Substitutions in a nanobody modelled against an actinomycete phospholipase

The starting design was a 115-residue nanobody that lay against its target, a phospholipase from Actinomycetota, using all three CDRs and part of its framework. The structures were predictions, and every verdict on binding was computed from their interfaces, not measured. Residues are numbered sequentially along each chain, without an antibody numbering scheme.

Target sequence: MTPNHHHSTVARPEHVMLDLGPGVGALVLHTGADLHGVEIEISPAGSDAERSHKQVHERPVAGRPLYGAVFDRLPAGEYTLWLDDRPLRRKVAVAGAAVTDISIKEAQQ

Starting nanobody: QVQLVESGGALVQPGGSLRLSCAASGFTFSTAILRWYRQAPGKEREWVAGMNVKRGVISYEDSVKGRFTISRDDARNTVYLQMNSLKPEDTAVYYCNVRLGDEYWGQGTQVTVSS

Predicted structure:
Amino acid sequence: MTPNHHHSTVARPEHVMLDLGPGVGALVLHTGADLHGVEIEISPAGSDAERSHKQVHERPVAGRPLYGAVFDRLPAGEYTLWLDDRPLRRKVAVAGAAVTDISIKEAQQ
Amino acid sequence: QVQLVESGGALVQPGGSLRLSCAASGFTFSTAILRWYRQAPGKEREWVAGMNVKRGVISYEDSVKGRFTISRDDARNTVYLQMNSLKPEDTAVYYCNVRLGDEYWGQGTQVTVSS
Repeated sequence: MTPNHHHSTVARPEHVMLDLGPGVGALVLHTGADLHGVEIEISPAGSDAERSHKQVHERPVAGRPLYGAVFDRLPAGEYTLWLDDRPLRRKVAVAGAAVTDISIKEAQQ
Repeated sequence: QVQLVESGGALVQPGGSLRLSCAASGFTFSTAILRWYRQAPGKEREWVAGMNVKRGVISYEDSVKGRFTISRDDARNTVYLQMNSLKPEDTAVYYCNVRLGDEYWGQGTQVTVSS
């Protein structure tokens, strides 16, 4: 995860603060409980060796747990998501100053 | 100190086979993620195969499935890449990579597939 030189935070219903800025976005991978604690990796498109990782965390929202891995401070561009050291999905677009939400089902298609 | 040394790269004809070795020292495999990458001229390093030892998962990039096999020998602390049915597009420097908290890289071994 690269450092963000411009601070802009966005509160989400999941009680997650996301760090966004010009040319810098975030990606949230939504999962079920079955992946709680599992590590998800991400890399820029075309750069498979440049990986960072986040665990799937449980976050309570309105009395119901939500599960997800959150990648903030992502330079705008395309990314590969990895699960169990295999591509979960390639060419995931991340736009600056925006949050990209993708579910595990959509990523696995 | 973690050290990785690749060997086995060679010039082979299309359709040939090679076995790459990655001798490792300074750690045990039990919690490691073992990987092979390759880098063709003018391109970035691309993932080829991976083994998550703790989770028991082995995976391959689509273009090598059915042709390449990653394996390990715990007694010799060595990771292998068996490459069969080699094609000219497999020409690259092959790198062993280990993730054990931090990442570690070998120096690479050249594979050239040409008639």

The nanobody covered a largely acidic surface. Its Arg99, in CDR3, and Arg35, in CDR1, both paired with Glu41 on a target strand, while CDR2 lay along the target loop bearing Asp84 and Asp85. From the framework, Trp47 packed against the target's Asp48, Trp82, Arg86 and Pro87, Tyr37 against Asp48 and Ala49, and Trp105 against Ala49. Each mutant was made from the best design so far, the incumbent, and judged against it.

The first mutant changed arginine 99 to proline. This CDR3 arginine had formed salt bridges with the target's Glu39 and Glu41, and had packed against and hydrogen bonded to His53. The substitution was predicted to destabilize the complex severely. No reliable binding arrangement emerged, probably because proline offered neither the charge nor the reach to engage the glutamates.

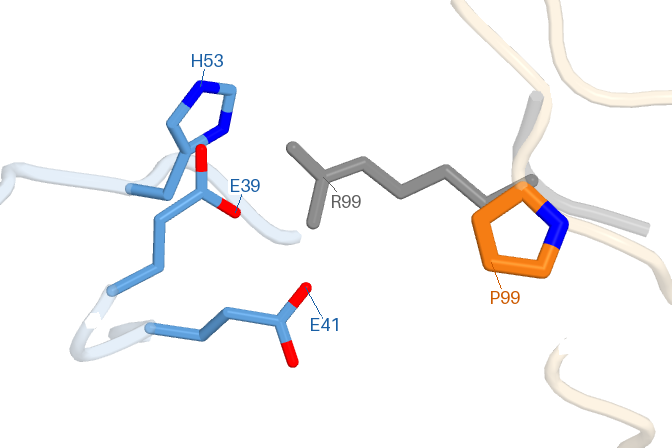
Arginine 99 to proline beside the target's Glu39, Glu41 and His53, with the old side chain in gray, the new one in orange and target residues in blue. Dashes in these pictures mark polar contacts in a single prediction; the discussion ignores those that don't recur across predictions.

In CDR2, glycine 50 to leucine put a side chain where the nanobody had only grazed the target's Asp85. This was predicted to be very damaging, and the mutant could not be docked with confidence. Glycine's sparse contact may have concealed a tight space, with no room for a branched hydrocarbon.

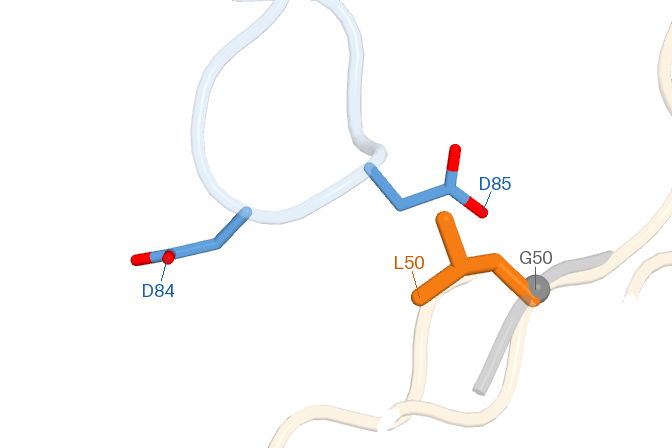
Glycine 50 to leucine, overlaid on the earlier design's pose, with the target's Asp84 and Asp85.

Arginine 35 to histidine altered a CDR1 residue with mixed surroundings: it made salt bridges to the target's Glu41 and Asp85, but also rested against the like-charged Arg51. The prediction was a large loss of stability, with no convincing pose. Histidine, shorter and mostly neutral, presumably could not span the acids, a cost that would outweigh any relief from repulsion.

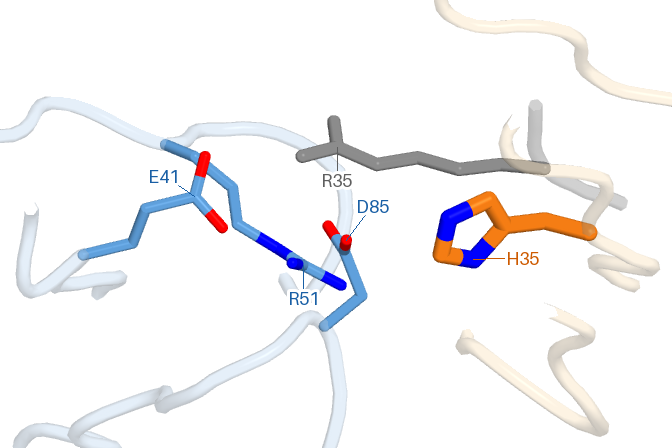
Arginine 35 to histidine, with the target's Glu41, Arg51 and Asp85.

Arginine 99 to alanine trimmed the side chain that held the target's Glu39, Glu41 and His53 down to a methyl group. It was predicted to be highly damaging, and the placement of the nanobody became uncertain. Alanine lacks proline's backbone constraints, so the missing arginine was the likelier explanation for both results.

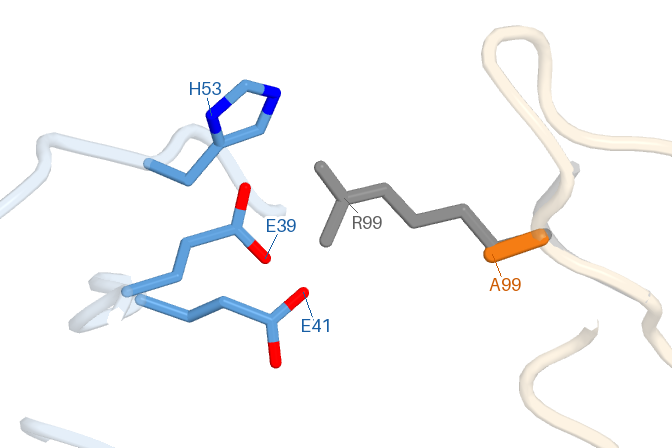
Arginine 99 to alanine, superimposed on the earlier pose, with the target's Glu39, Glu41 and His53.

The next mutant took glycine 50 to glutamate, again at the point of glancing contact with the target's Asp85. The complex was predicted to be greatly destabilized, and no dependable pose was found. A carboxylate beside that aspartate would be unfavorable, although the leucine result suggested that bulk alone could be enough.

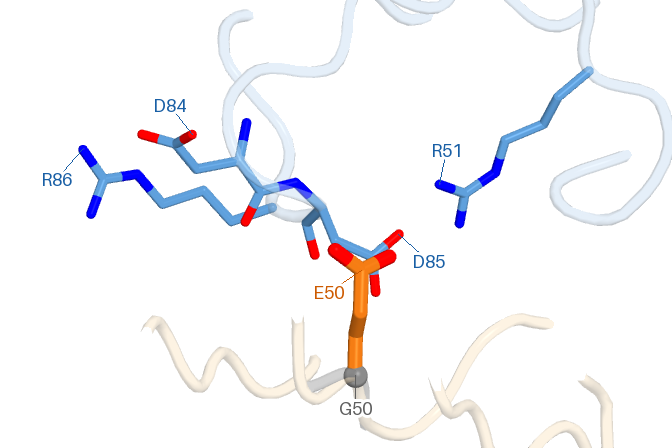
Glycine 50 to glutamate, laid onto the earlier pose, with the target's Arg51, Asp84, Asp85 and Arg86.

Further along CDR2, valine 57 to arginine replaced a small hydrophobic residue that had packed against the target's Asp84. This substitution was predicted to stabilize the complex, and the mutant became the incumbent. Arg57 kept the packing and added a salt bridge to Asp84, while the nanobody's Arg35 stopped packing against the target's Arg51. A long, positive side chain plausibly suited this acidic loop better than valine had.

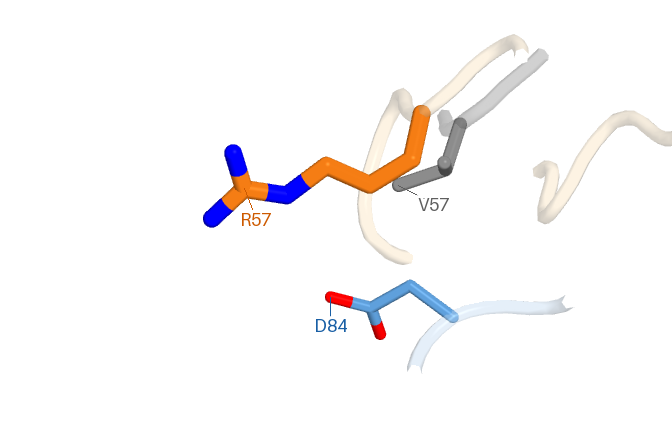
Valine 57 to arginine, with the target's Asp84.

On that background came serine 59 to asparagine, at a CDR2 position that leaned on the target's Arg86. It was predicted to be advantageous and was carried forward with Arg57. Asn59 still touched Arg86 and now hydrogen bonded to the backbone of Asp84, which its slightly longer side chain seemed well sized to reach. The gain came even though the nanobody's Ile33 lost its packing on Asp85 and Arg99 its hydrogen bond to His53.

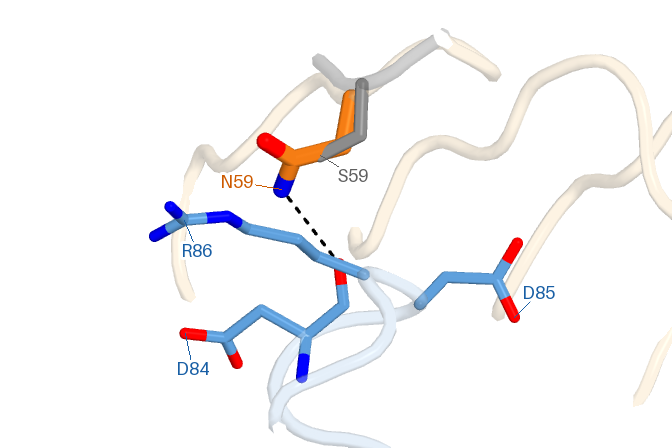
Serine 59 to asparagine, with the target's Asp84, Asp85 and Arg86.

Asparagine 59 to glutamine lengthened by one methylene the amide that had bonded to the target's Asp84 backbone and lain against Arg86. The predicted effect was strongly destabilizing. Gln59 packed on Asp85 and Arg86 but missed the hydrogen bond, and the nanobody's Trp47 came away from Arg86 and Pro87. Since serine had also managed without that bond, the extra length probably did harm of its own by disturbing the neighboring tryptophan's fit.

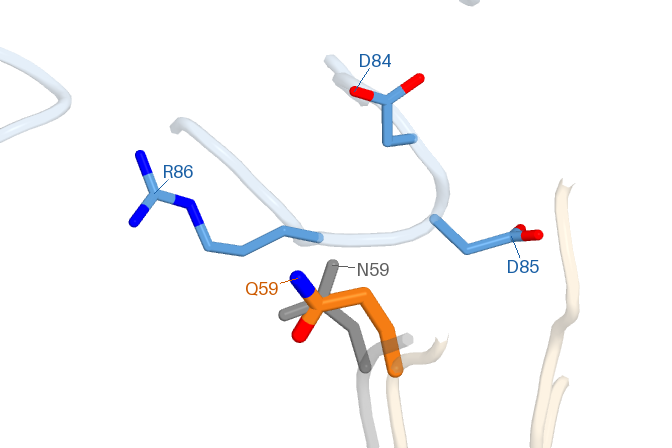
Asparagine 59 to glutamine, with the target's Asp84, Asp85 and Arg86.

Glycine 50 to lysine placed a positive charge where the glycine had just brushed the target's Asp85. This was predicted to be severely damaging, leaving no well-defined complex. Hydrophobic, acidic and basic side chains had now all fared alike here, which pointed to a lack of space, or a need for glycine's backbone freedom, more than to charge.

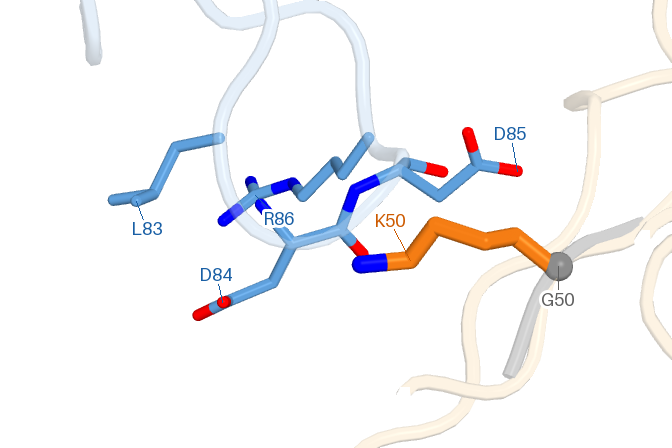
Glycine 50 to lysine, set on the earlier pose, with the target's Leu83, Asp84, Asp85 and Arg86.

Arginine 55 to leucine changed a CDR2 residue that packed against the target's Val38 and Asp84 and formed a salt bridge with the latter. It was predicted to destabilize the complex substantially. Leu55 made no persistent contact with the target, and the nanobody's Trp47 lost a hydrogen bond to Asp85. Leucine might have suited Val38 chemically, but it apparently lacked the reach and had no charge to offer the aspartate.

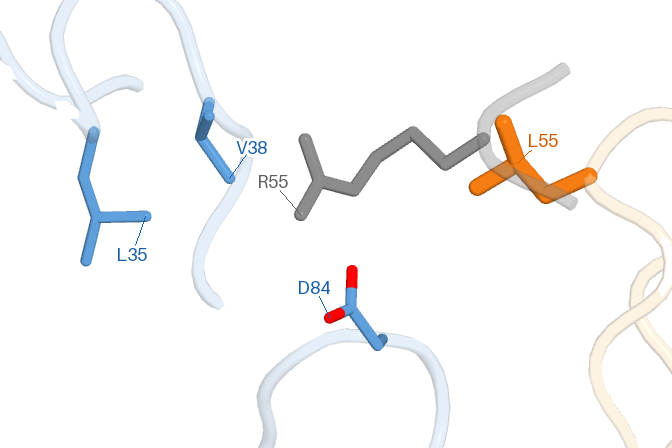
Arginine 55 to leucine, with the target's Leu35, Val38 and Asp84.

The same contacts with the target's Val38 and Asp84 were at stake in arginine 55 to proline. This mutant was predicted to be far less stable in complex than the incumbent, and it had no trustworthy pose. Like leucine, proline removed the long cationic side chain, and it may also have distorted the CDR2 turn.

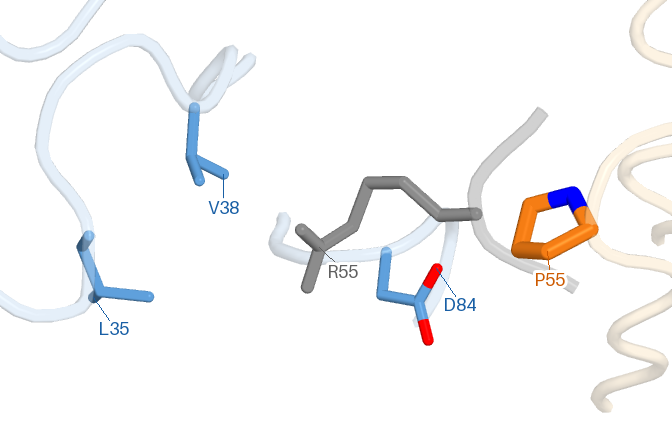
Arginine 55 to proline, with the target's Leu35, Val38 and Asp84.

Arginine 99 to tyrosine set an aromatic ring in place of the residue that bridged the target's Glu39 and Glu41 and packed on His53. The substitution was predicted to be very damaging. Tyr99 retained the His53 packing but not the salt bridges. Elsewhere, the nanobody's Ile33 and Glu44 gained packing on Asp85 and Gly46, respectively, and its Glu103 came close to the like-charged Glu41. Taken with proline and alanine, this suggested that position 99 needed positive charge and that size could not substitute for it.

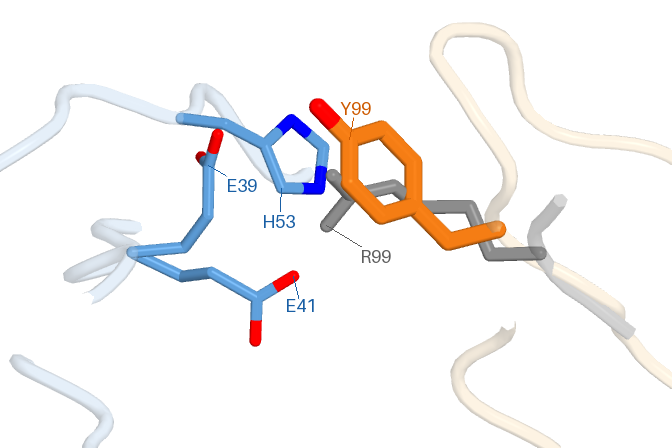
Arginine 99 to tyrosine, with the target's Glu39, Glu41 and His53.

With asparagine 59 to isoleucine, a hydrophobic side chain replaced the amide that met the target's Asp84 backbone and Arg86. A large destabilization was predicted, and the nanobody found no confident placement. Isoleucine's side chain cannot hydrogen bond, and its branching may have crowded a site that had accepted only the small, polar serine and asparagine.

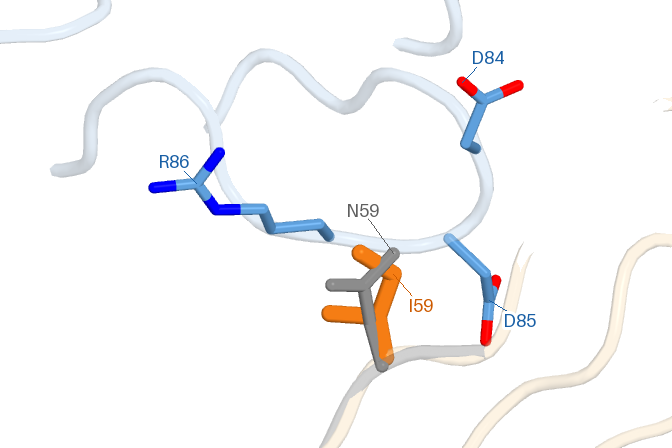
Asparagine 59 to isoleucine, overlaid on the earlier pose, with the target's Asp84, Asp85 and Arg86.

In CDR1, isoleucine 33 to arginine replaced a residue that by then made only marginal contact with the target's Asp85. It was predicted to stabilize the complex, and this mutant took over as incumbent. Arg33 formed salt bridges with Glu39 and Glu41, joining Arg99 at that acidic pair, which was the likely source of the gain. The nanobody's Asn52 also acquired a hydrogen bond to Asp84, while Trp47 gave up its hydrogen bond to Asp85 and its packing on Arg86.

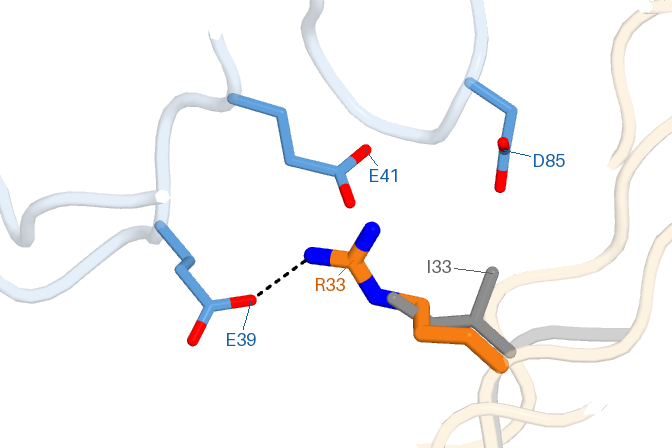
Isoleucine 33 to arginine, with the target's Glu39, Glu41 and Asp85.

Asparagine 52 to leucine exchanged the CDR2 amide newly bonded to the target's Asp84 for a nonpolar group of similar size. This was predicted to be damaging, though less so than the earlier losses. Leu52 packed against Asp84, and the nanobody's Trp47 regained contact with Arg86, but packing seemed a poor trade for a hydrogen bond to a carboxylate.

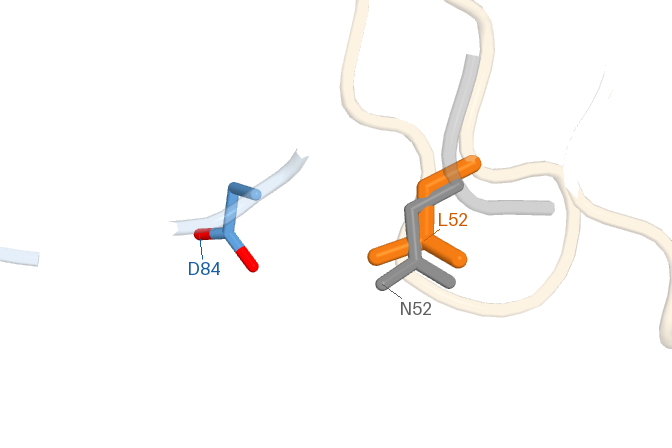
Asparagine 52 to leucine, with the target's Asp84.

Arginine 57 to lysine kept the charge of a residue that packed on and formed a salt bridge with the target's Asp84. It was predicted to be tolerated, with essentially no change, and the incumbent kept its arginine. Lys57 packed on Asp84 without the salt bridge. The earlier gain over valine therefore probably reflected a long, positive side chain near the acid more than that particular pairing.

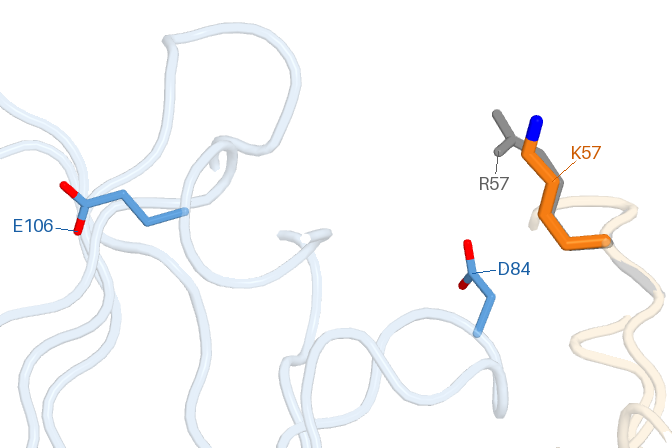
Arginine 57 to lysine, with the target's Asp84 and Glu106.

The best design overall combined valine 57 to arginine, serine 59 to asparagine and isoleucine 33 to arginine. Its interface was modelled with confidence, and the complex was predicted to be much more stable than the starting one.

Final nanobody: QVQLVESGGALVQPGGSLRLSCAASGFTFSTARLRWYRQAPGKEREWVAGMNVKRGRINYEDSVKGRFTISRDDARNTVYLQMNSLKPEDTAVYYCNVRLGDEYWGQGTQVTVSS

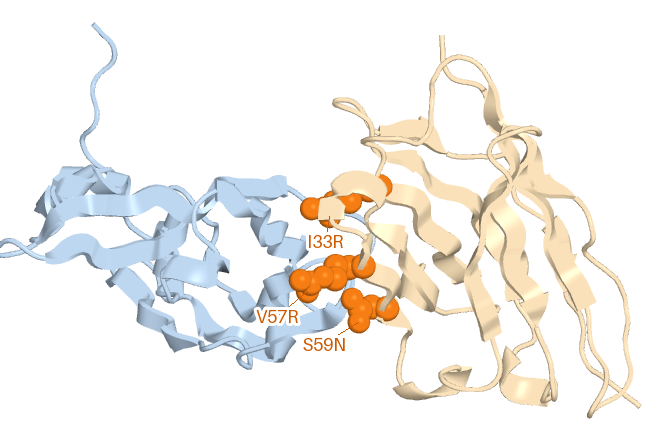
The whole final complex, with the target in pale blue, the nanobody in pale orange and the side chains that differ from the start as orange spheres.

For this target, the predictions favored long, positive side chains aimed at two acidic patches. At the target's Glu39 and Glu41, that meant nanobody arginines at 33 and 99, with Arg35 linking Glu41 to Asp85. At the target's Asp84, it meant arginine at 55 and either arginine or lysine at 57, supported by asparagine at 52 for the carboxylate and at 59 for the backbone. The nanobody's Tyr37, Glu44, Trp47 and Trp105 supplied framework packing, but were never varied, so their preferences remained unknown.

The predictions argued against removing the positive charge at 35, 55 or 99, placing hydrophobic residues at 52 or 59, and lengthening the amide at 59. They also favored keeping glycine at 50, where large side chains were poorly accepted whatever their charge.